# Side-chain replacements in a nanobody designed against 5-hydroxyisourate hydrolase

The site on 5-hydroxyisourate hydrolase from Myliobatiformes posed a mixed chemical problem. Its strands presented aliphatic and aromatic side chains interspersed with polar ones, while the adjoining loops added arginines and accessible backbone groups. A binder had to cover the nonpolar surface while accommodating the polar groups around it.

Target sequence: MTAPRLQHIQHHLVTSEKSNSWERDMSQSPLTTHALNTARGIPAARLAVTVSRLENEGWKEVARGVTNSDGRCPGLLTSQTFIPGIYKMKFATDEYWQSLKVASFYPYVEIVFNISDTSQKYHIALLLNPFSYTTYRGS

Starting nanobody (VHH) sequence: DVQLVESGGGVVQPGGSLRLSCVASGYTGRILWGGWYRQAPGKEREKVAHIDHLGIIEYADSAKGRFTISRDESKNTVYLQMNSLRPEDTAAYYCRALLLRDLEWYWGQGTLVTVSS

A model of the two together, with the target as the first chain:
Amino acid sequence: MTAPRLQHIQHHLVTSEKSNSWERDMSQSPLTTHALNTARGIPAARLAVTVSRLENEGWKEVARGVTNSDGRCPGLLTSQTFIPGIYKMKFATDEYWQSLKVASFYPYVEIVFNISDTSQKYHIALLLNPFSYTTYRGS
Amino acid sequence: DVQLVESGGGVVQPGGSLRLSCVASGYTGRILWGGWYRQAPGKEREKVAHIDHLGIIEYADSAKGRFTISRDESKNTVYLQMNSLRPEDTAAYYCRALLLRDLEWYWGQGTLVTVSS
Repeated sequence: MTAPRLQHIQHHLVTSEKSNSWERDMSQSPLTTHALNTARGIPAARLAVTVSRLENEGWKEVARGVTNSDGRCPGLLTSQTFIPGIYKMKFATDEYWQSLKVASFYPYVEIVFNISDTSQKYHIALLLNPFSYTTYRGS
Repeated sequence: DVQLVESGGGVVQPGGSLRLSCVASGYTGRILWGGWYRQAPGKEREKVAHIDHLGIIEYADSAKGRFTISRDESKNTVYLQMNSLRPEDTAAYYCRALLLRDLEWYWGQGTLVTVSS
């Protein structure tokens, strides 16, 4: 029996479902994100995300989604659509804070990064406060 | 295997003090967010305090002025200094943390605080 059960899972099942979710995300999507509301200590759910790749004529949208209850956007890109290049992820953070009735500073957040090795997995984390943000690259 | 381990609970008289510690065992990276929750028998769990990755701290109203949360990054430890304890502070106290390595939320097993005369 594990330590006191976590409140975010009211009817905790055997541990297999929870322990395997991160492995499935890593095996299915080469580019993932995780949005976290660090002002409240909760996932940033229902945050709109757009992924674009830099082309000769400017940014081309290659994916979009909305974060789920865990603050993740599974299936955002597939390995077939993930090619080398300069990418950006745009997060609609003002809409997010407005939905919580919280004043915030940034109208949106864009994270720009370069992908040269598409055989790797890339995990882009966004930690949100109303007047600041932090990003980390995981794998 | 990563585990949050709380310590420092115990029995104390009203007006007394306790210092709770939470260590991220089996983990050598950074704690991005640390917090303390409590649950009295028959009641819902409630947040007491947290400190985020920028060092910004928030306290529940019931804790303001009496409790102090802090973090020692060199020891991967989050502390809760509890002063002027009252019988209504009696509860199991749980640590919660967000760890940089996997960006996952963890809970500790809890430590019991009893305030009684």

Residues were numbered sequentially along each chain, not by an antibody scheme. All structures and outcomes came from computational prediction, and none was measured in an experiment.

In the starting model, the binder's CDR1 lay against target T38, G41 and Y136, and its CDR2 met T38, L127, N129 and T134. CDR3 spanned target H34, L36, G41, I42, R72, A125 and Y136. Each variant carried a single replacement and was compared with the parent sequence, meaning the best design up to that point.

## W to F at position 105

Replacing W with F at position 105 in CDR3 left predicted binding essentially unchanged. The binder's W105 had rested against target L36, G41 and I42, and F105 covered the same residues. The pose shifted, and a hydrogen bond from the binder's framework K47 to the backbone of target R40 disappeared. A smaller aromatic ring appeared sufficient for this nonpolar patch, but it brought no advantage and W105 was retained.

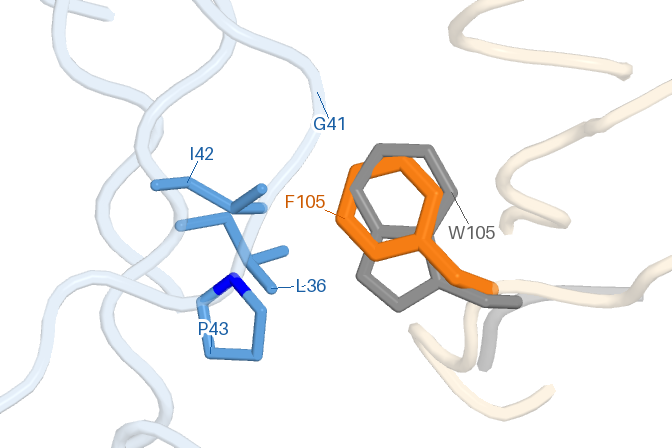
W to F at position 105 beside target L36, G41, I42 and P43, with the old side chain in gray, the new one in orange and target residues in blue, as in all close-ups. Throughout, dashed lines are the polar contacts of just the one model drawn; the discussion ignores those that don't recur across predictions.

## D to Q at position 52

Predicted binding was reduced when D at position 52 in CDR2 became Q. The binder's D52 had formed a hydrogen bond with target N129, whereas the variant could not be placed reliably on the target. Glutamine can also form hydrogen bonds, but it is longer and uncharged, so the reach or charge of aspartate probably mattered. The replacement was discarded.

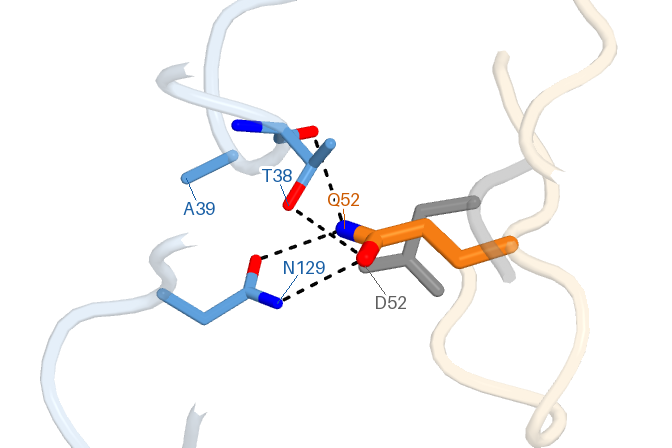
D to Q at position 52, shown with target T38, A39 and N129.

## L to Y at position 54

The L to Y replacement at position 54, also in CDR2, greatly reduced predicted binding. The binder's L54 had only grazed target N129, S132 and T134, and no dependable model of the complex emerged with Y54. Those light contacts did not explain so large a loss, although a rigid aromatic ring may have crowded this polar edge. L54 stayed.

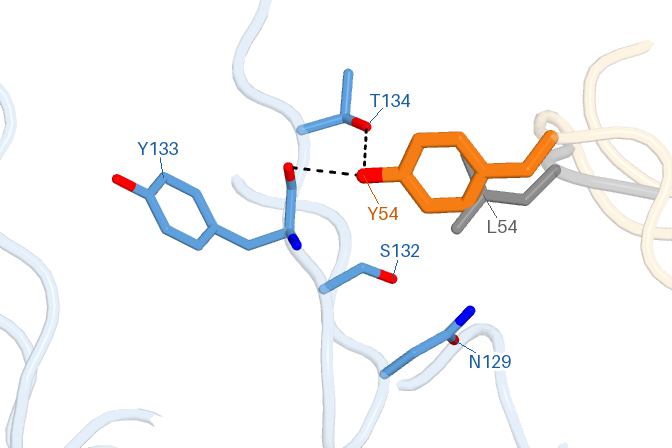
L to Y at position 54, shown with target N129, S132, Y133 and T134.

## L to G at position 100

With G in place of L at position 100 in CDR3, predicted binding was sharply reduced. The binder's L100 had lain against the ring of target Y136, and the variant's placement was uncertain. Glycine offers no side chain to cover that ring and also makes a loop more flexible, either of which could have contributed. The parent sequence was kept.

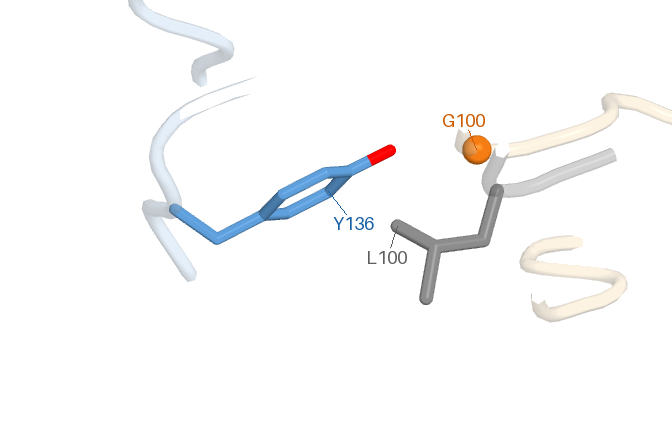
L to G at position 100, shown with target Y136.

## R to F at position 30

Exchanging R for F at position 30 in CDR1 reduced predicted binding. The binder's R30 had made a hydrogen bond to target Y136, which a phenylalanine side chain cannot do. Because the variant yielded no trustworthy pose, the loss of that bond could not be separated from the effect of introducing a bulky ring. F30 was not adopted.

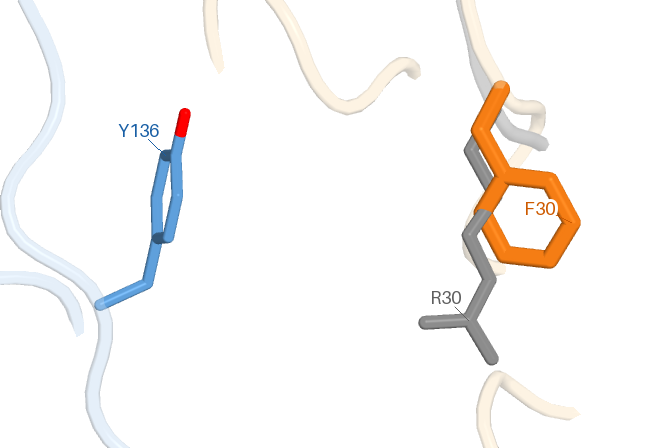
R to F at position 30, shown with target Y136.

## R to V at position 30

The R to V replacement at the same position left predicted binding about where it was. The pose shifted, and the binder's V30 made no persistent contact with the target. The arginine's hydrogen bond to target Y136 therefore seemed dispensable, which suggested that the size or shape of phenylalanine had caused the previous loss. With nothing gained, R30 remained.

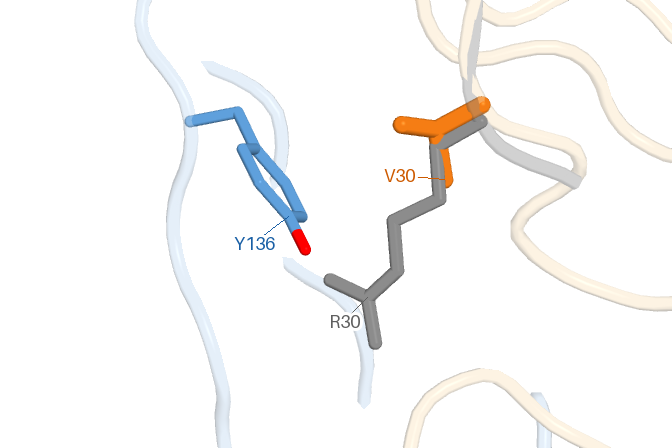
R to V at position 30, shown with target Y136.

## L to G at position 103

A large reduction in predicted binding followed the replacement of L with G at position 103 in CDR3. The binder's L103 had contacted target A125 and formed a hydrogen bond to target H34 through its backbone. The variant had no well-defined pose. Since glycine retains the backbone groups, the side chain presumably mattered, either by covering nonpolar surface or by holding the loop in position. G103 was rejected.

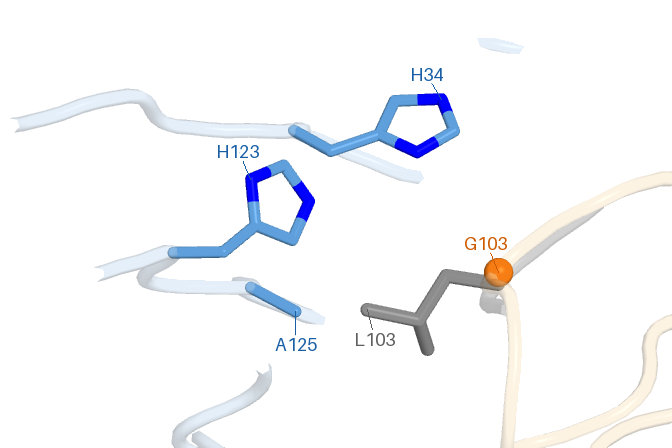
L to G at position 103, with the variant laid onto the parent's pose beside target H34, H123 and A125.

## L to A at position 98

Shortening L to A at position 98 in CDR3 strongly reduced predicted binding. The binder's L98 had made a hydrophobic contact with target L36, and the model could not settle on an arrangement for the variant. A methyl group was probably too short to fill the space against that leucine. L98 was preserved.

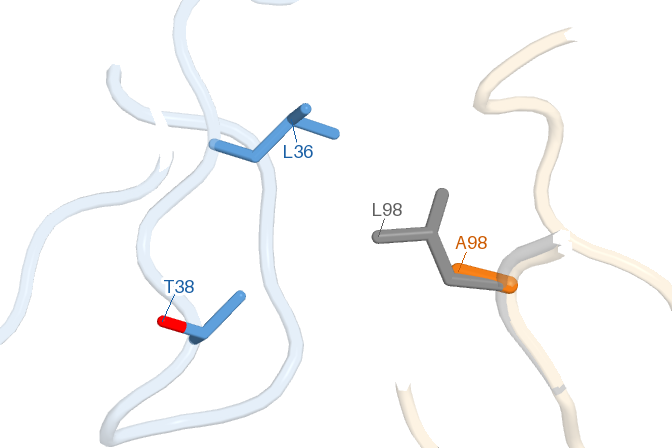
L to A at position 98, with the variant laid onto the parent's pose beside target L36 and T38.

## D to G at position 52

Predicted binding was greatly reduced by the D to G replacement at position 52. This removed the binder side chain that bonded to target N129, and the resulting pose was unreliable. Together with the glutamine result, this suggested that the position suited a short polar group, although glycine may also have loosened CDR2. D52 was again kept.

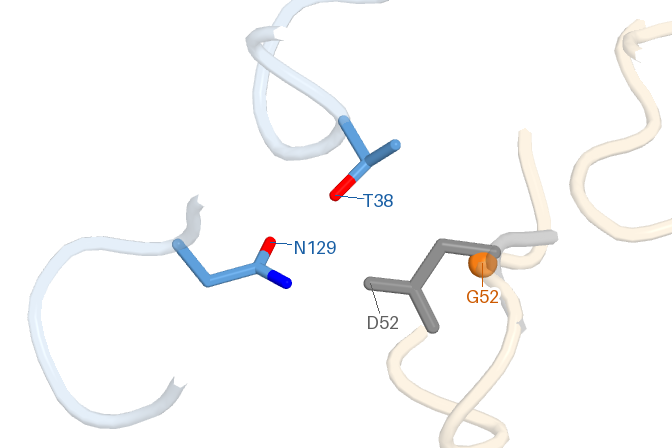
D to G at position 52, shown with target T38 and N129.

## L to R at position 100

Replacing L with R at position 100 improved predicted binding. The binder's R100 maintained the contact that leucine had made with target Y136 and, in a shifted pose, added a hydrogen bond to the backbone of target R137. Arginine can lie along an aromatic ring while its tip donates hydrogen bonds farther away. That combination plausibly explained why it surpassed leucine where glycine had fallen short. This variant became the parent sequence.

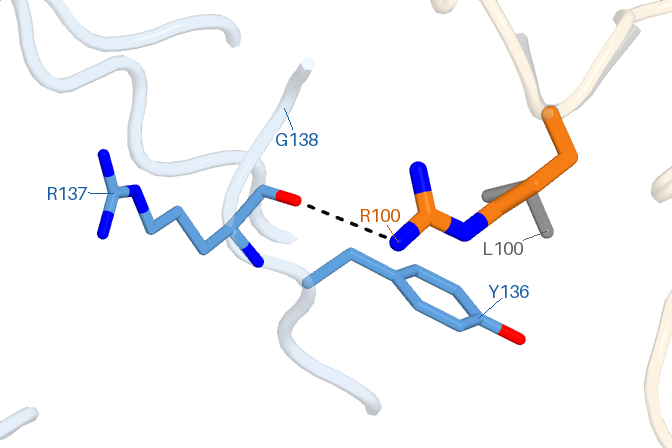
L to R at position 100, shown with target Y136, R137 and G138.

## D to N at position 102

In the parent carrying R100, changing D to N at position 102 in CDR3 reduced predicted binding. The binder's D102 had no consistent target contact, while N102 brushed target R72. The pose moved, and the binder's L103 gained side-chain contacts with target H34 and L36. These additions did not account for the decline, though removing a negative charge near R72 may have weakened a longer-range attraction. D102 was retained.

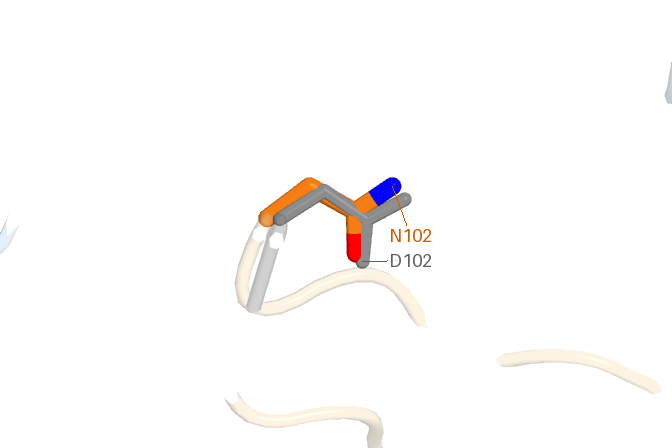
D to N at position 102, with the parent laid onto the variant's pose and no target residue close enough to be drawn.

## H to R at position 53

The H to R replacement at position 53 in CDR2 markedly reduced predicted binding. The binder's H53 had sat against target L127 and T134 and formed a hydrogen bond to T134. With R53, the complex could not be modelled with confidence. A compact ring that combined surface contact with a short-range bond probably fitted here better than a long, charged chain. The parent sequence stood.

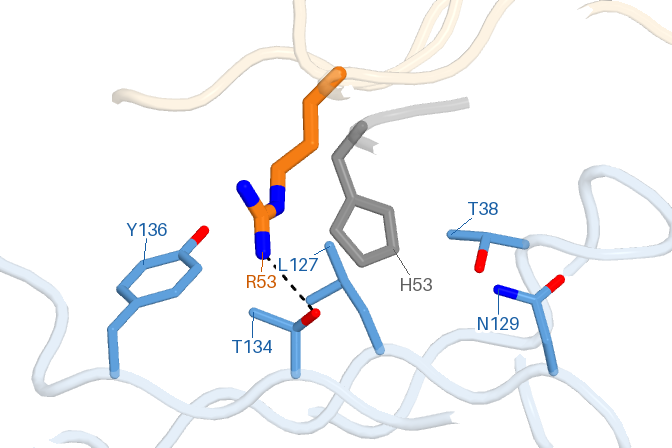
H to R at position 53, shown with target T38, L127, N129, T134 and Y136.

## L to F at position 103

Predicted binding improved when L at position 103 was replaced with F. The binder's F103 kept the backbone hydrogen bond to target H34 and the contact with A125, and it also reached target L36, H123 and Y136. The broader ring apparently filled space on the strands that leucine had left open, consistent with the loss seen for glycine. The variant, carrying both R100 and F103, became the parent sequence.

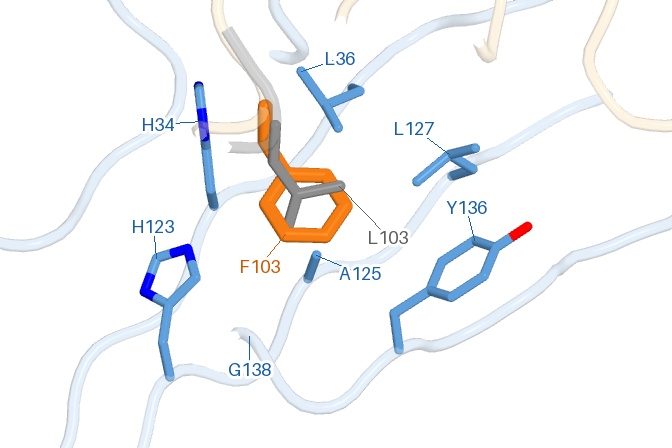
L to F at position 103, shown with target H34, L36, H123, A125, L127, Y136 and G138.

## W to Y at position 105

Substituting Y for W at position 105 reduced predicted binding. In this parent, the binder's W105 contacted target L36, G41, I42 and P43. Y105 preserved all of these and added hydrogen bonds to the backbone of target N37 and I42, so the contacts alone did not explain the result. Phenylalanine had been tolerated, albeit in an earlier parent, which suggested that burying the hydroxyl might have cost more than its bonds returned. W105 stayed.

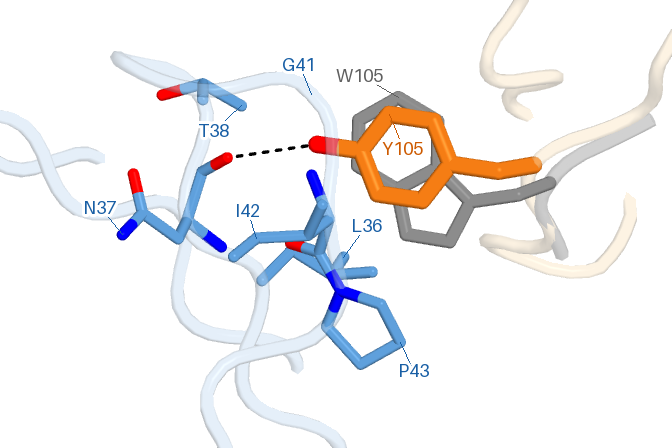
W to Y at position 105, shown with target L36, N37, T38, G41, I42 and P43.

## L to F at position 32

The L to F replacement at position 32 in CDR1 greatly reduced predicted binding. The binder's L32 had contacted target Y136, and F32 extended this to L127, while the binder's Y37 gained a hydrogen bond to the backbone of target R40. However, hydrogen bonds were lost from binder R30 to target Y136, from binder D52 to target N129, and from binder R100 to the backbone of target R137. The larger ring seemed to disturb interactions in all three CDRs, and it was not carried forward.

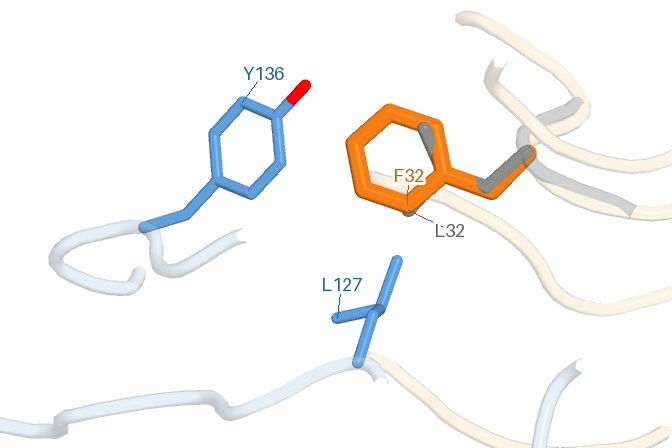
L to F at position 32, with the parent laid onto the variant's pose beside target L127 and Y136.

## W to L at position 33

Changing W to L at position 33 in CDR1 caused a large reduction in predicted binding. The binder's W33 had covered target T38 and G41 and formed a hydrogen bond to the T38 backbone. L33 lost that bond and met both residues only lightly, and the binder's W105 lost contact with target P43. Elsewhere, binder L32 reached target L127, and binder H50 contacted target R40 and bonded to the A39 backbone. These gains apparently could not make up for the broad indole and its hydrogen-bond donor, so W33 was kept.

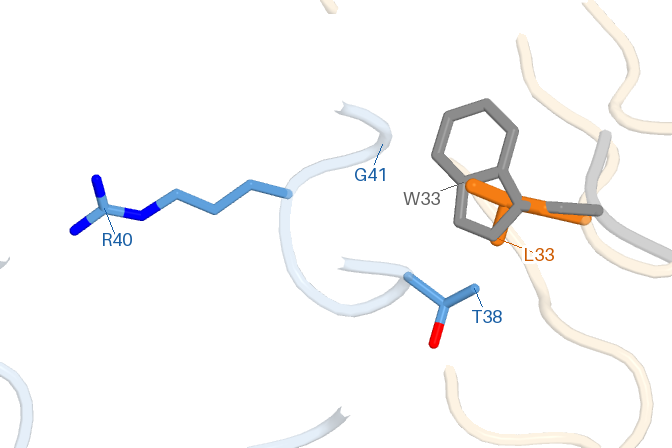
W to L at position 33, shown with target T38, R40 and G41.

## The resulting design

The best design combined L to R at position 100 with L to F at position 103. Its predicted binding was greatly improved over that of the starting nanobody, and its interface was modelled with confidence.

Final sequence: DVQLVESGGGVVQPGGSLRLSCVASGYTGRILWGGWYRQAPGKEREKVAHIDHLGIIEYADSAKGRFTISRDESKNTVYLQMNSLRPEDTAAYYCRALLRRDFEWYWGQGTLVTVSS

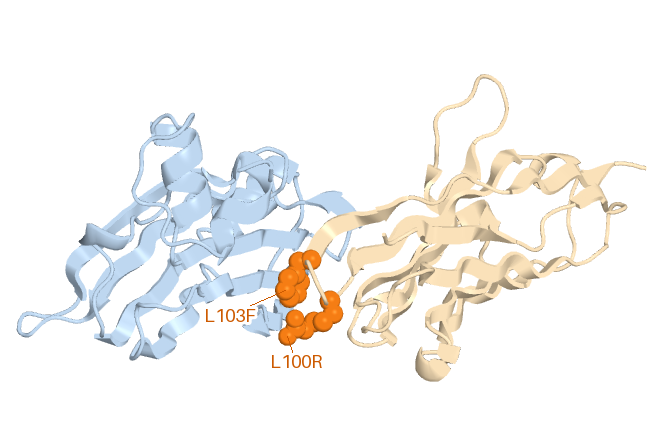
The whole final complex, with the target in pale blue, the binder in pale orange and the side chains that differ from the start as orange spheres.

## What the target wanted from a binder

The predictions favored broad coverage of the target's strands by CDR3. Binder position 103 did best with phenylalanine over target L36, H123, A125 and Y136, and position 100 with arginine lying along Y136 and bonding to the R137 backbone. Position 98 favored leucine against target L36, and position 105 an aromatic ring without a hydroxyl. Aspartate was preferred at position 102. Binder R96 bonded to the backbone of target G41 and binder E104 formed a salt bridge with target R72, but neither was varied.

In CDR1 and CDR2, the predictions favored tryptophan at position 33 against target T38 and G41, aspartate at 52 for target N129, and histidine at 53 against target L127 and T134. Leucine suited positions 32 and 54, while position 30 accepted arginine or valine.

The predictions argued against aromatic bulk at binder positions 30, 32 and 54, longer side chains at 52 and 53, and smaller ones at 33, 52, 98, 100 and 103. New contacts did not by themselves improve predicted binding: both retained replacements extended the interface while preserving the contacts already made at their positions.